Reading a nanobody interface on a crystallin domain protein

The target is a beta/gamma crystallin domain-containing protein from Pseudonocardiaceae: MEFGVKIFLRRCGALVAAAVTATVVNPGTAAAIDQVPCNSDEFVRVRMHYENQKDRDYCYANGGEEIWNGRWWVTRIWTGNNRVQWFGDSRWQPSQPINKWTTMRWPNHPGGVRINGIRIV

The starting binder is a nanobody (VHH): QVQLQESGGGLVQAGGSLRLSCKASGIILSNFLLTWYRQAPGKERELVALITTLGRTETVDSVKGRFTISRDNVQNTVYLEMNNLKPEDTAVYYCNAEGFDTDDDYWGQGTQVTVSS

Folding the sequences together gives this model.
């Protein structure tokens, strides 16, 4: 019986730029999504919190995916100029990616939903 | 109090032109993602055109080359210039302002556009 190789995705820190952090996680991995400053409506924006902390916004650009370790609760997603899936219930969903310029909300879950990743297709 | 007010709709013959306006009070439109939507009877509301906070515009394929969105920051107004109108463009047109990094989501009441064949 063969094992899958990667139980958890590893990622070079979201800001490799100019930082001393060159790169335990490296360019030879599958293309990773870029985490970027939330300064444009073009970007995917994810409003989420870790555990019982307050919501913060995290923004993403370019094709790829990121997995978030731990107990993240997502309260809103803006897709911007991107088609998007999220990782929840052990799969990327929805099967038809969320269209560009869409705001996803979960009104029945005001504290958010358990989502552990984002993908720009 | 925030208000978005659409105007400029009406009845026009096919091939004609209209310019819709959406004037805002209580907010500064350049701080918002601005979108024109339309809804024909029995159909879902659909995005038609948008202008981002940084001024980039997009239109959907079905109206590309015929419709142009623009913003006038002095007048605090967003426009939809519609040319070469077709009967399938008949709908109620709505303007929407969605706040950048806020929960703000403002809608106008809509303006009817009717294109006669």
């Amino acid at each position: 019986m063969e094992f899958g190789v990667k139980i958890f995705l590893r990622r070079c820190g979201a800001l490799v730029a100019a930082a001393v952090t060159a790169t335990v996680v490296n360019p030879g991995t599958a293309a990773a999504i870029d985490q970027v400053p939330c300064n444009s409506d073009e970007f995917v924006r994810v409003r989420m919190h870790y555990e019982n902390q307050k919501d913060r916004d995290y923004c993403y650009a370019n094709g790829g995916e990121e997995i978030w370790n731990g107990r993240w609760w997502v309260t809103r997603i803006w897709t911007g100029n991107n088609r998007v899936q999220w990782f929840g219930d052990s799969r990327w969903q929805p099967s038809q990616p969320i269209n560009k310029w869409t705001t996803m909300r979960w009104p029945n879950h005001p504290g958010g939903v358990r989502i552990n990743g984002i993908r720009i297709v | 109090q925030v208000q978005l007010q659409e105007s400029g709709g009406g009845l026009v013959q096919a091939g004609g032109s209209l310019r819709l306006s959406c004037k805002a009070s209580g907010i500064i439109l350049s701080n918002f993602l601005l979108t024109w939507y339309r809804q024909a009877p029995g159909k879902e509301r659909e995005l038609v055109a948008l202008i981002t906070t940084l001024g980039r515009t997009e239109t959907v394929d079905s109206v590309k080359g015929r419709f142009t969105i623009s913003r006038d920051n002095v007048q605090n107004t967003v426009y939809l210039e519609m040319n070469n109108l077709k009967p399938e463009d008949t709908a109620v047109y709505y303007c929407n302002a969605e706040g950048f990094d806020t929960d703000d989501d403002y809608w106008g009441q809509g303006t009817q556009v009717t294109v006669s064949s």

The site combines the target's strand residues R45, R47, D57, R76 and W78 with its loop residues S40, D41, E42, F43, N81, W101, T103 and R105. It offers arginines, acids and tryptophan rings to the binder's three variable loops, CDR1, CDR2 and CDR3. Numbering runs sequentially along each chain and follows no antibody scheme.

All structures and binding effects here are computed, and none is measured. Each candidate mutates the current lead, initially the starting binder, and is compared with it. Mutations are always in the binder.

What does N31D/E58D/E98L/F100T do to the starting binder? N31 has no steady contact, E58 hydrogen-bonds to and rests against target W101, E98 hydrogen-bonds to target W78 and T103, and F100 lies along target C38 to D41.

Prediction: Computed binding goes down sharply, and no reliable pose emerges. The shorter side chains at 58 and 100 may fall short of their partners, but the mutations cannot be judged separately.

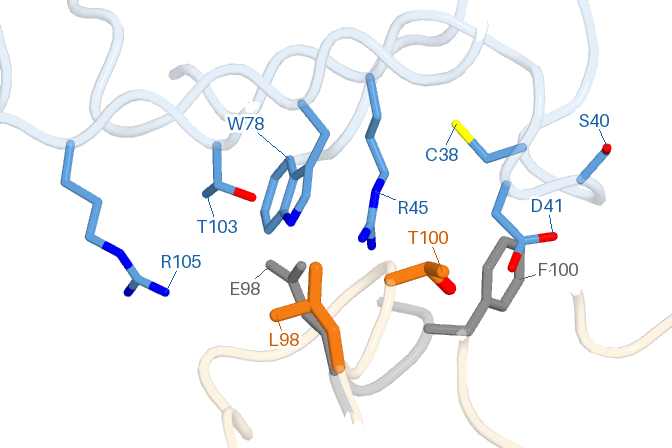
F100T and E98L are overlaid on the lead's pose near target D41, W78 and T103, with old side chains gray, new ones orange and target residues blue. Throughout, dashed lines are the polar contacts of just the one model drawn; the text counts only contacts that most of the models share.

How does L50K/T52S/D103E/D105P fare? In CDR2, L50 touches target W101 and T52 touches target D41. In CDR3, D103 forms salt bridges with target R47 and R76, and D105 with target R105.

Prediction: Computed binding goes far down, leaving the placement uncertain. Proline cannot form a salt bridge and lysine puts a charge where leucine met a ring, so either could contribute.

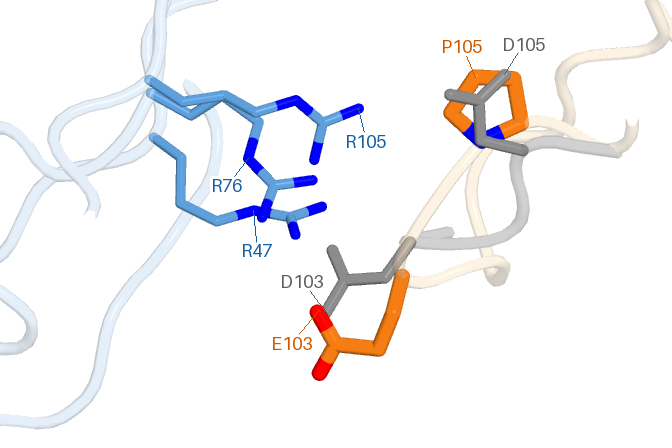
D103E and D105P are overlaid on the lead's pose beside target R47, R76 and R105.

What happens with G99N alone? This CDR3 glycine only grazes target R45.

Prediction: Computed binding goes down steeply, with no dependable pose. So faint a contact does not explain this. The loop, with its present sequence, may rely on glycine's flexibility.

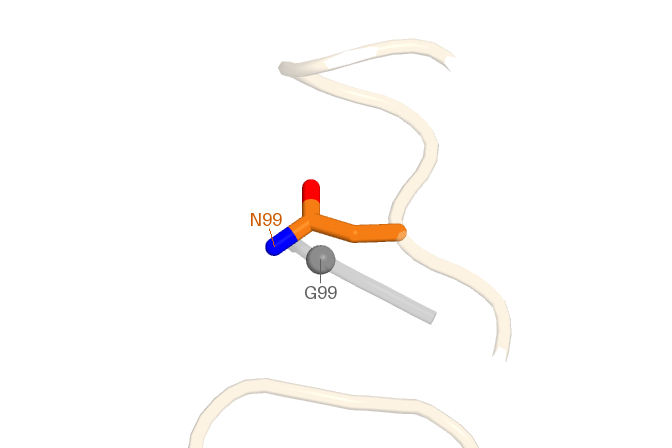
G99N is shown with no target residue close enough to draw.

What about F100W? The binder's phenylalanine rests on target C38, N39, S40 and D41.

Prediction: Computed binding goes down by a wide margin, and the binder finds no settled position. Tryptophan is also aromatic, but its larger, rigid ring system may fit this loop poorly.

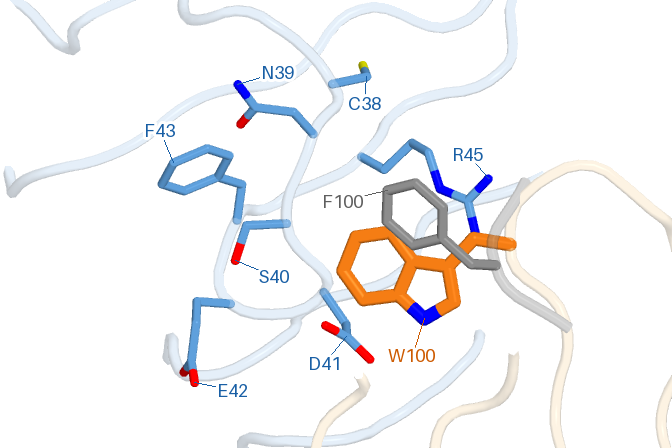
F100W is overlaid on the lead's pose beside target C38 to F43 and R45.

Where does L33R/R56N/F100Y/D101E take the design? L33 in CDR1 contacts target W101, R56 in CDR2 pairs with target E42, and F100 covers target C38 to D41. Binder D101 just brushes target R45, R47 and D57.

Prediction: No trustworthy pose results, and computed binding goes down heavily. Losing the charge opposite target E42 is one plausible cause, and altering the nonpolar contact with target W101 is another.

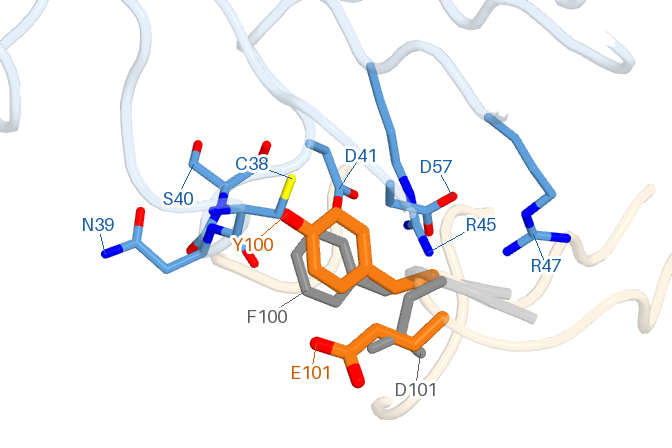
F100Y and D101E are shown near target C38 to D41, R45 and R47.

How does L50I/E98L/F100M/D101Y compare? L50 leans on target W101, E98 bonds to target W78 and T103, F100 meets target C38 to D41, and D101 skims target R45, R47 and D57.

Prediction: Again computed binding goes far down without a clear pose. A bulky ring at 101 may crowd the target's arginines, though this candidate does not isolate it.

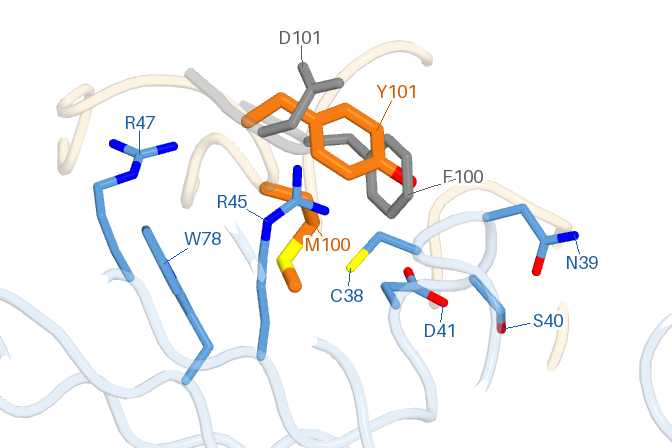
F100M and D101Y are shown near target D41, R45, R47 and W78.

What follows from N31D/E98L/F100R/D104S? Neither N31 nor D104 has a steady partner. E98 hydrogen-bonds to target W78 and T103, and F100 sits against target C38 to D41.

Prediction: Computed binding goes up, and this candidate becomes the current lead. L98 lies against target W78, while R100 touches target N39 and makes a backbone hydrogen bond to target R45. D31 and S104 remain without partners. Elsewhere, framework L47 meets target W101 and binder T102 hydrogen-bonds to target R76, while T52 leaves target D41.

Leucine plausibly suits the tryptophan surface, and arginine the acidic loop nearby. No single mutation earns the credit, however, and both N31D and E98L have already appeared in candidates that fared much worse.

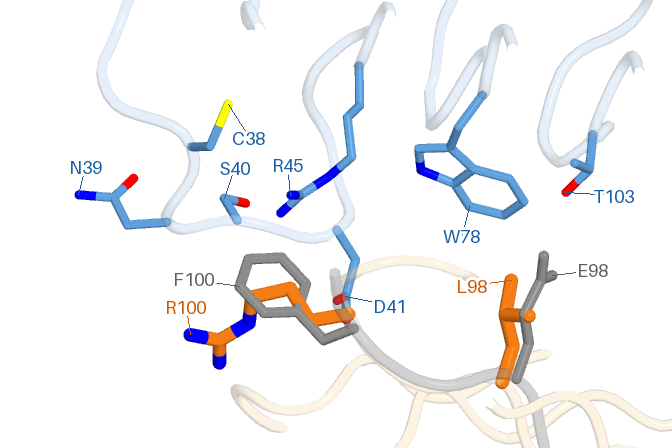
F100R and E98L are shown with target N39, D41, R45, W78 and T103.

What does D101G do to this new lead? Binder D101 now makes a backbone hydrogen bond to target R47.

Prediction: Computed binding goes down. Glycine keeps that bond and T52 regains target D41, but binder T102 loses its hydrogen bonds to target R76 and its contact with target W78. Added flexibility probably unsettles the neighboring part of the loop.

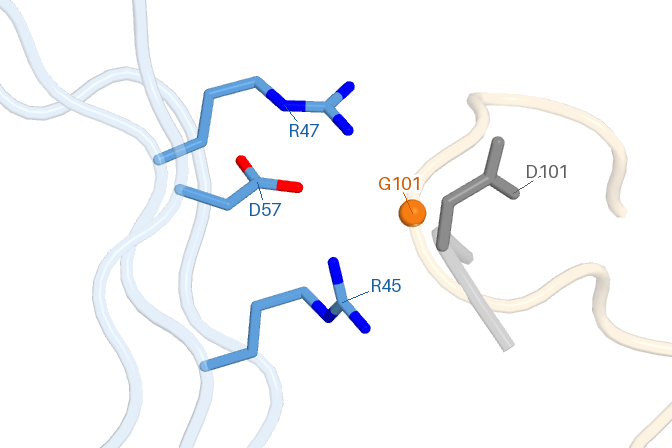
D101G is shown beside target R45, R47 and D57.

What is the effect of E58K/R100D/D101E/D103E? E58 bonds to and touches target W101. R100 contacts target N39 and R45, D101 bonds through the backbone to target R47, and D103 pairs with target R47 and R76.

Prediction: Computed binding goes down greatly, and the pose is unresolved. The charge reversals are the likeliest suspects, since an acid at 100 would sit near target D41, but the longer acids could also matter.

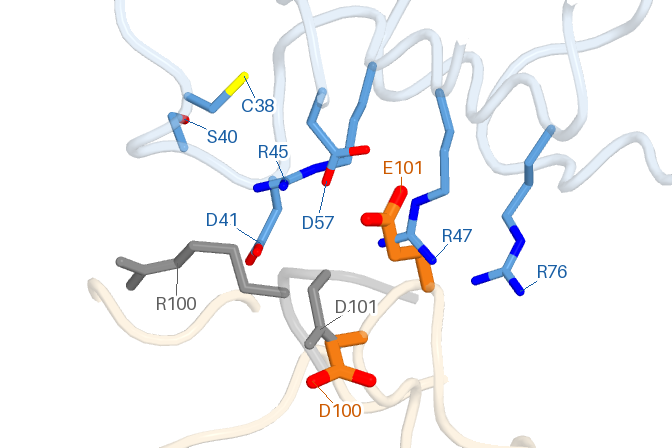
R100D and D101E are overlaid on the lead's pose near target D41, R45, R47 and D57.

How does D101Y behave by itself? The aspartate it replaces has a backbone hydrogen bond to target R47.

Prediction: Computed binding goes down sharply, with no convincing pose. Tyrosine has the same backbone groups, so the likely problem is its bulk beside target R45 and R47.

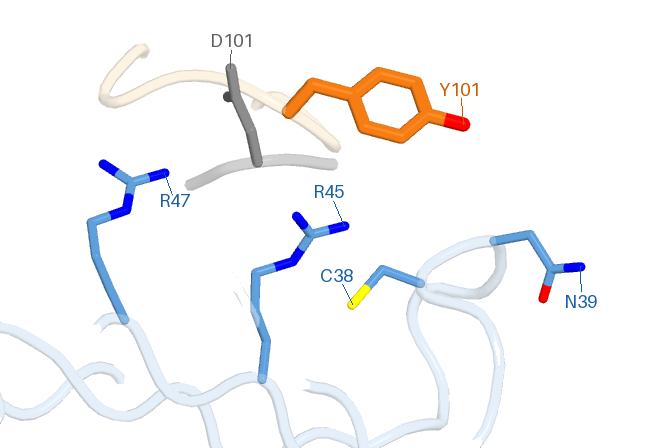
D101Y is overlaid on the lead's pose next to target R45 and R47.

What comes of T53H/D101Q/T102K/D103Y? T53 in CDR2 hydrogen-bonds to target D41 and sits against it. D101 bonds to target R47, T102 engages target R76 and W78, and D103 forms salt bridges with target R47 and R76.

Prediction: The binder has no reliable placement, and computed binding goes far down. Removing acids and adding a lysine beside the target's arginines probably spoils the charge match, and T53H may disturb the hold on target D41.

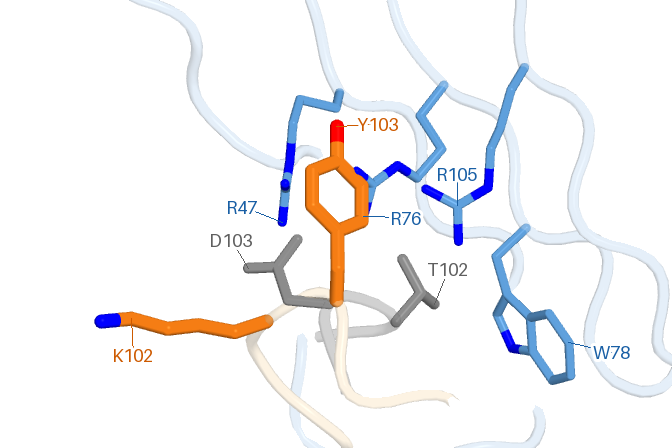
T102K and D103Y are overlaid on the lead's pose near target R47, R76 and W78.

What does S30K change? This CDR1 serine has no steady contact with the target.

Prediction: Computed binding goes up, and K30 is carried forward in the current lead. The lysine has no steady partner either, so the contacts leave the gain unexplained. An indirect effect on charge or loop shape is possible.

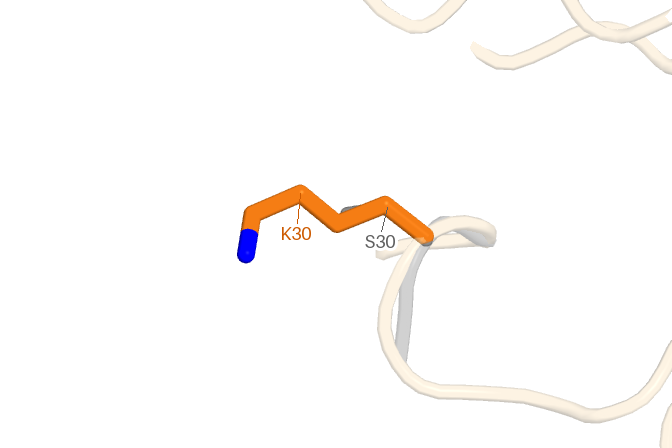
S30K is shown with the old binder overlaid on the new pose and no target residue close enough to draw.

How does R100E fare? In the current lead, R100 makes a backbone hydrogen bond to target R45.

Prediction: Computed binding goes down steeply, and no firm pose remains. Glutamate could supply the same backbone bond, which points to the side chain. Its negative charge may be repelled by target D41.

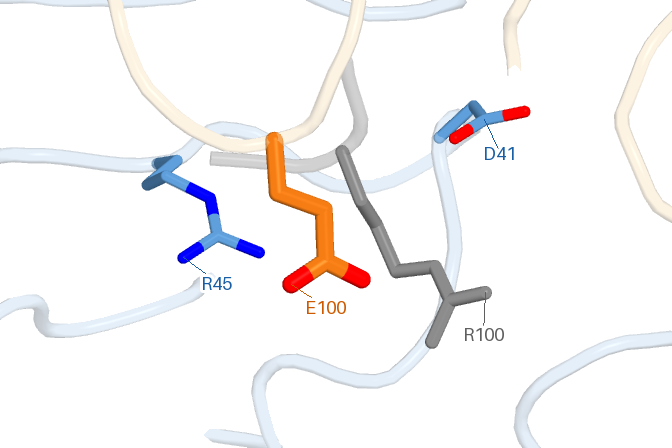
R100E is overlaid on the lead's pose with target D41 and R45.

And R56H? The binder's arginine forms a salt bridge with target E42.

Prediction: Computed binding goes down a long way, without a credible pose. Histidine is shorter and mostly uncharged at neutral pH, so it probably cannot replace that pairing.

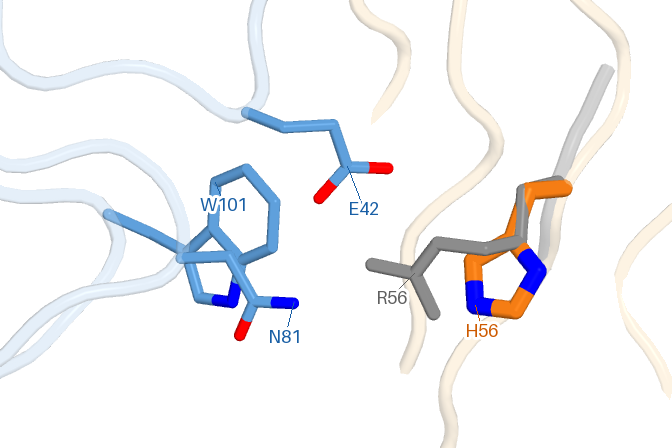
R56H is overlaid on the lead's pose near target E42, N81 and W101.

What does G99N do in the current lead? Here G99 has no steady target contact.

Prediction: Computed binding goes up, and the candidate takes over as lead. N99 makes no steady contact itself, but R100 now lies against target D41 and R45 and hydrogen-bonds to the backbone of target F43. R100 gives up its backbone bond to target R45, and T102 its bonds to target R76.

Asparagine seems to reshape the loop in a way that seats the arginine. The same mutation was very costly next to F100, so its effect depends on the surrounding sequence.

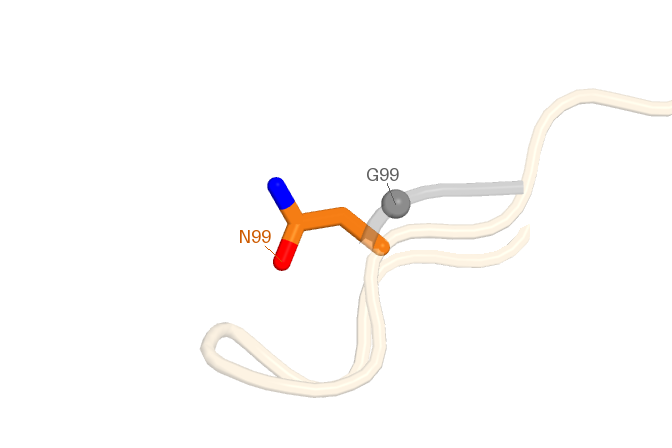
G99N is shown with no target residue near enough to include.

What happens with L98H? Binder L98 now makes only glancing contact with target W78 and T103.

Prediction: Computed binding goes down. Histidine hydrogen-bonds to target W78 and R56 settles against target E42, but binder D105 loses its salt bridge with target R105. The new contacts apparently do not repay that loss.

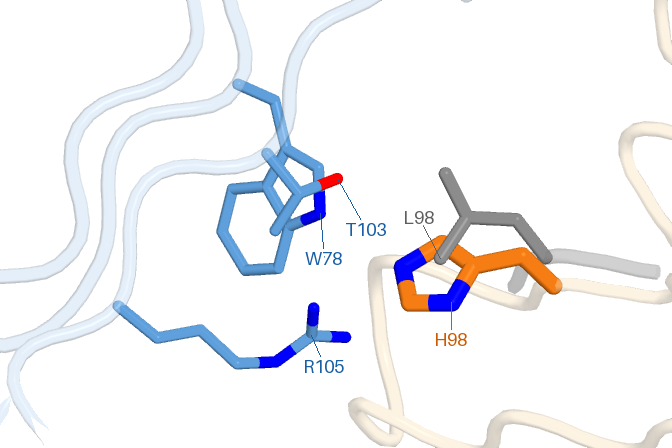
L98H is shown with target W78, T103 and R105.

How does T52P/R56S/R100G/D101E compare? T52 touches target D41, and R56 pairs with target E42. R100 hydrogen-bonds to the backbone of target D41 and F43, lies against target D41, R45 and W78, and makes a backbone bond to target R47. D101 has a salt bridge with target R45 and a backbone bond to target R47.

Prediction: Computed binding goes down drastically, and the pose is lost. Removing both arginines likely releases the target's acidic loop, though the other mutations may contribute.

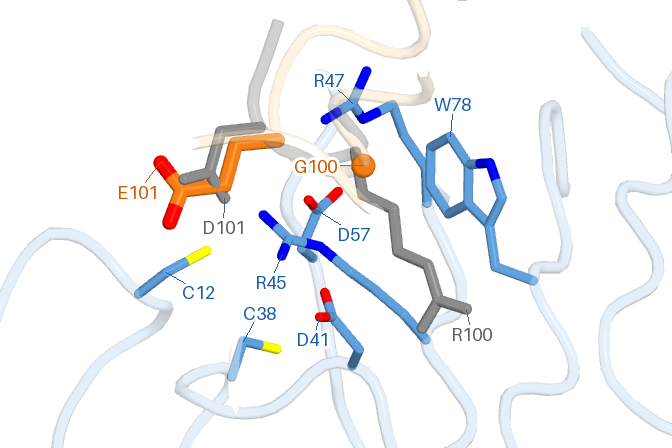
R100G and D101E are overlaid on the lead's pose near target D41, R45, R47 and W78.

What results from L33F/T53Y/L54I/R100Y? L33 rests on target W101, T53 hydrogen-bonds to target D41, and L54 barely reaches that aspartate. R100 engages target D41, F43, R45, R47 and W78.

Prediction: With no dependable pose, computed binding goes far down. The new rings may crowd the interface, and tyrosine is unlikely to reproduce arginine's hydrogen bonds.

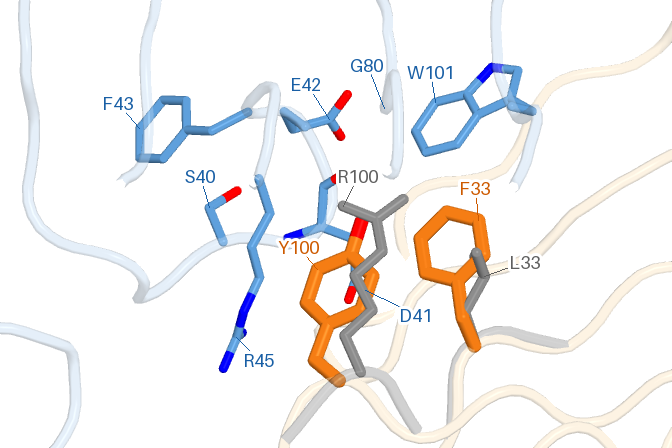
R100Y and L33F are overlaid on the lead's pose near target D41, F43, R45 and W101.

What does D101S do? Binder D101 pairs with target R45 and bonds through the backbone to target R47.

Prediction: Computed binding stays about level, and the lead is unchanged. Serine keeps the backbone bond and loses the salt bridge, while binder D103 gains contact with target W78. Taken with the glycine and tyrosine results, this suggests that a small polar side chain matters more here than charge.

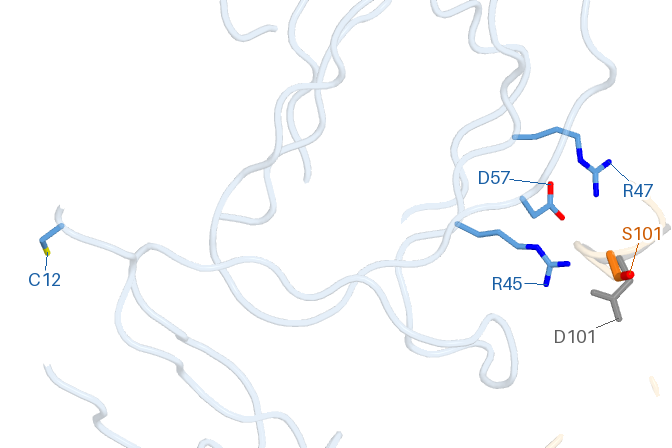
D101S is shown beside target R45, R47 and D57.

The best design overall carries S30K/N31D/E98L/G99N/F100R/D104S. Its computed binding is far above that of the start, and its interface is predicted with confidence.

Its sequence is: QVQLQESGGGLVQAGGSLRLSCKASGIILKDFLLTWYRQAPGKERELVALITTLGRTETVDSVKGRFTISRDNVQNTVYLEMNNLKPEDTAVYYCNALNRDTDSDYWGQGTQVTVSS

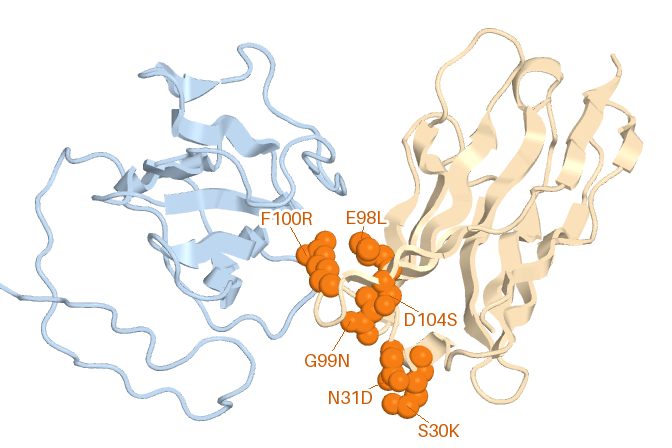
The whole final complex shows the target in pale blue and the binder in pale orange, with side chains that differ from the start as orange spheres.

The predictions favor a binder that meets each part of this site with matching chemistry. On the target's acidic loop, they favor arginine at binder 56 for target E42, and arginine at 100 for the backbone of target D41 and F43, with T52 and T53 against target D41. Opposite the target's arginines, they favor aspartate or serine at 101 and retain aspartates at 103 and 105, paired with target R76 and R105. Target W101 is held by binder L33, L47 and L50 and a hydrogen bond from E58. The evidence for those residues, and for 52, 53, 103 and 105, comes from contacts and combined mutations only.

Leucine is preferred over histidine at 98, and K30 and N99 help without steady contacts, the latter only in the remodelled CDR3. The predictions argue against an acid or tryptophan at 100, glycine or tyrosine at 101, and histidine in place of R56.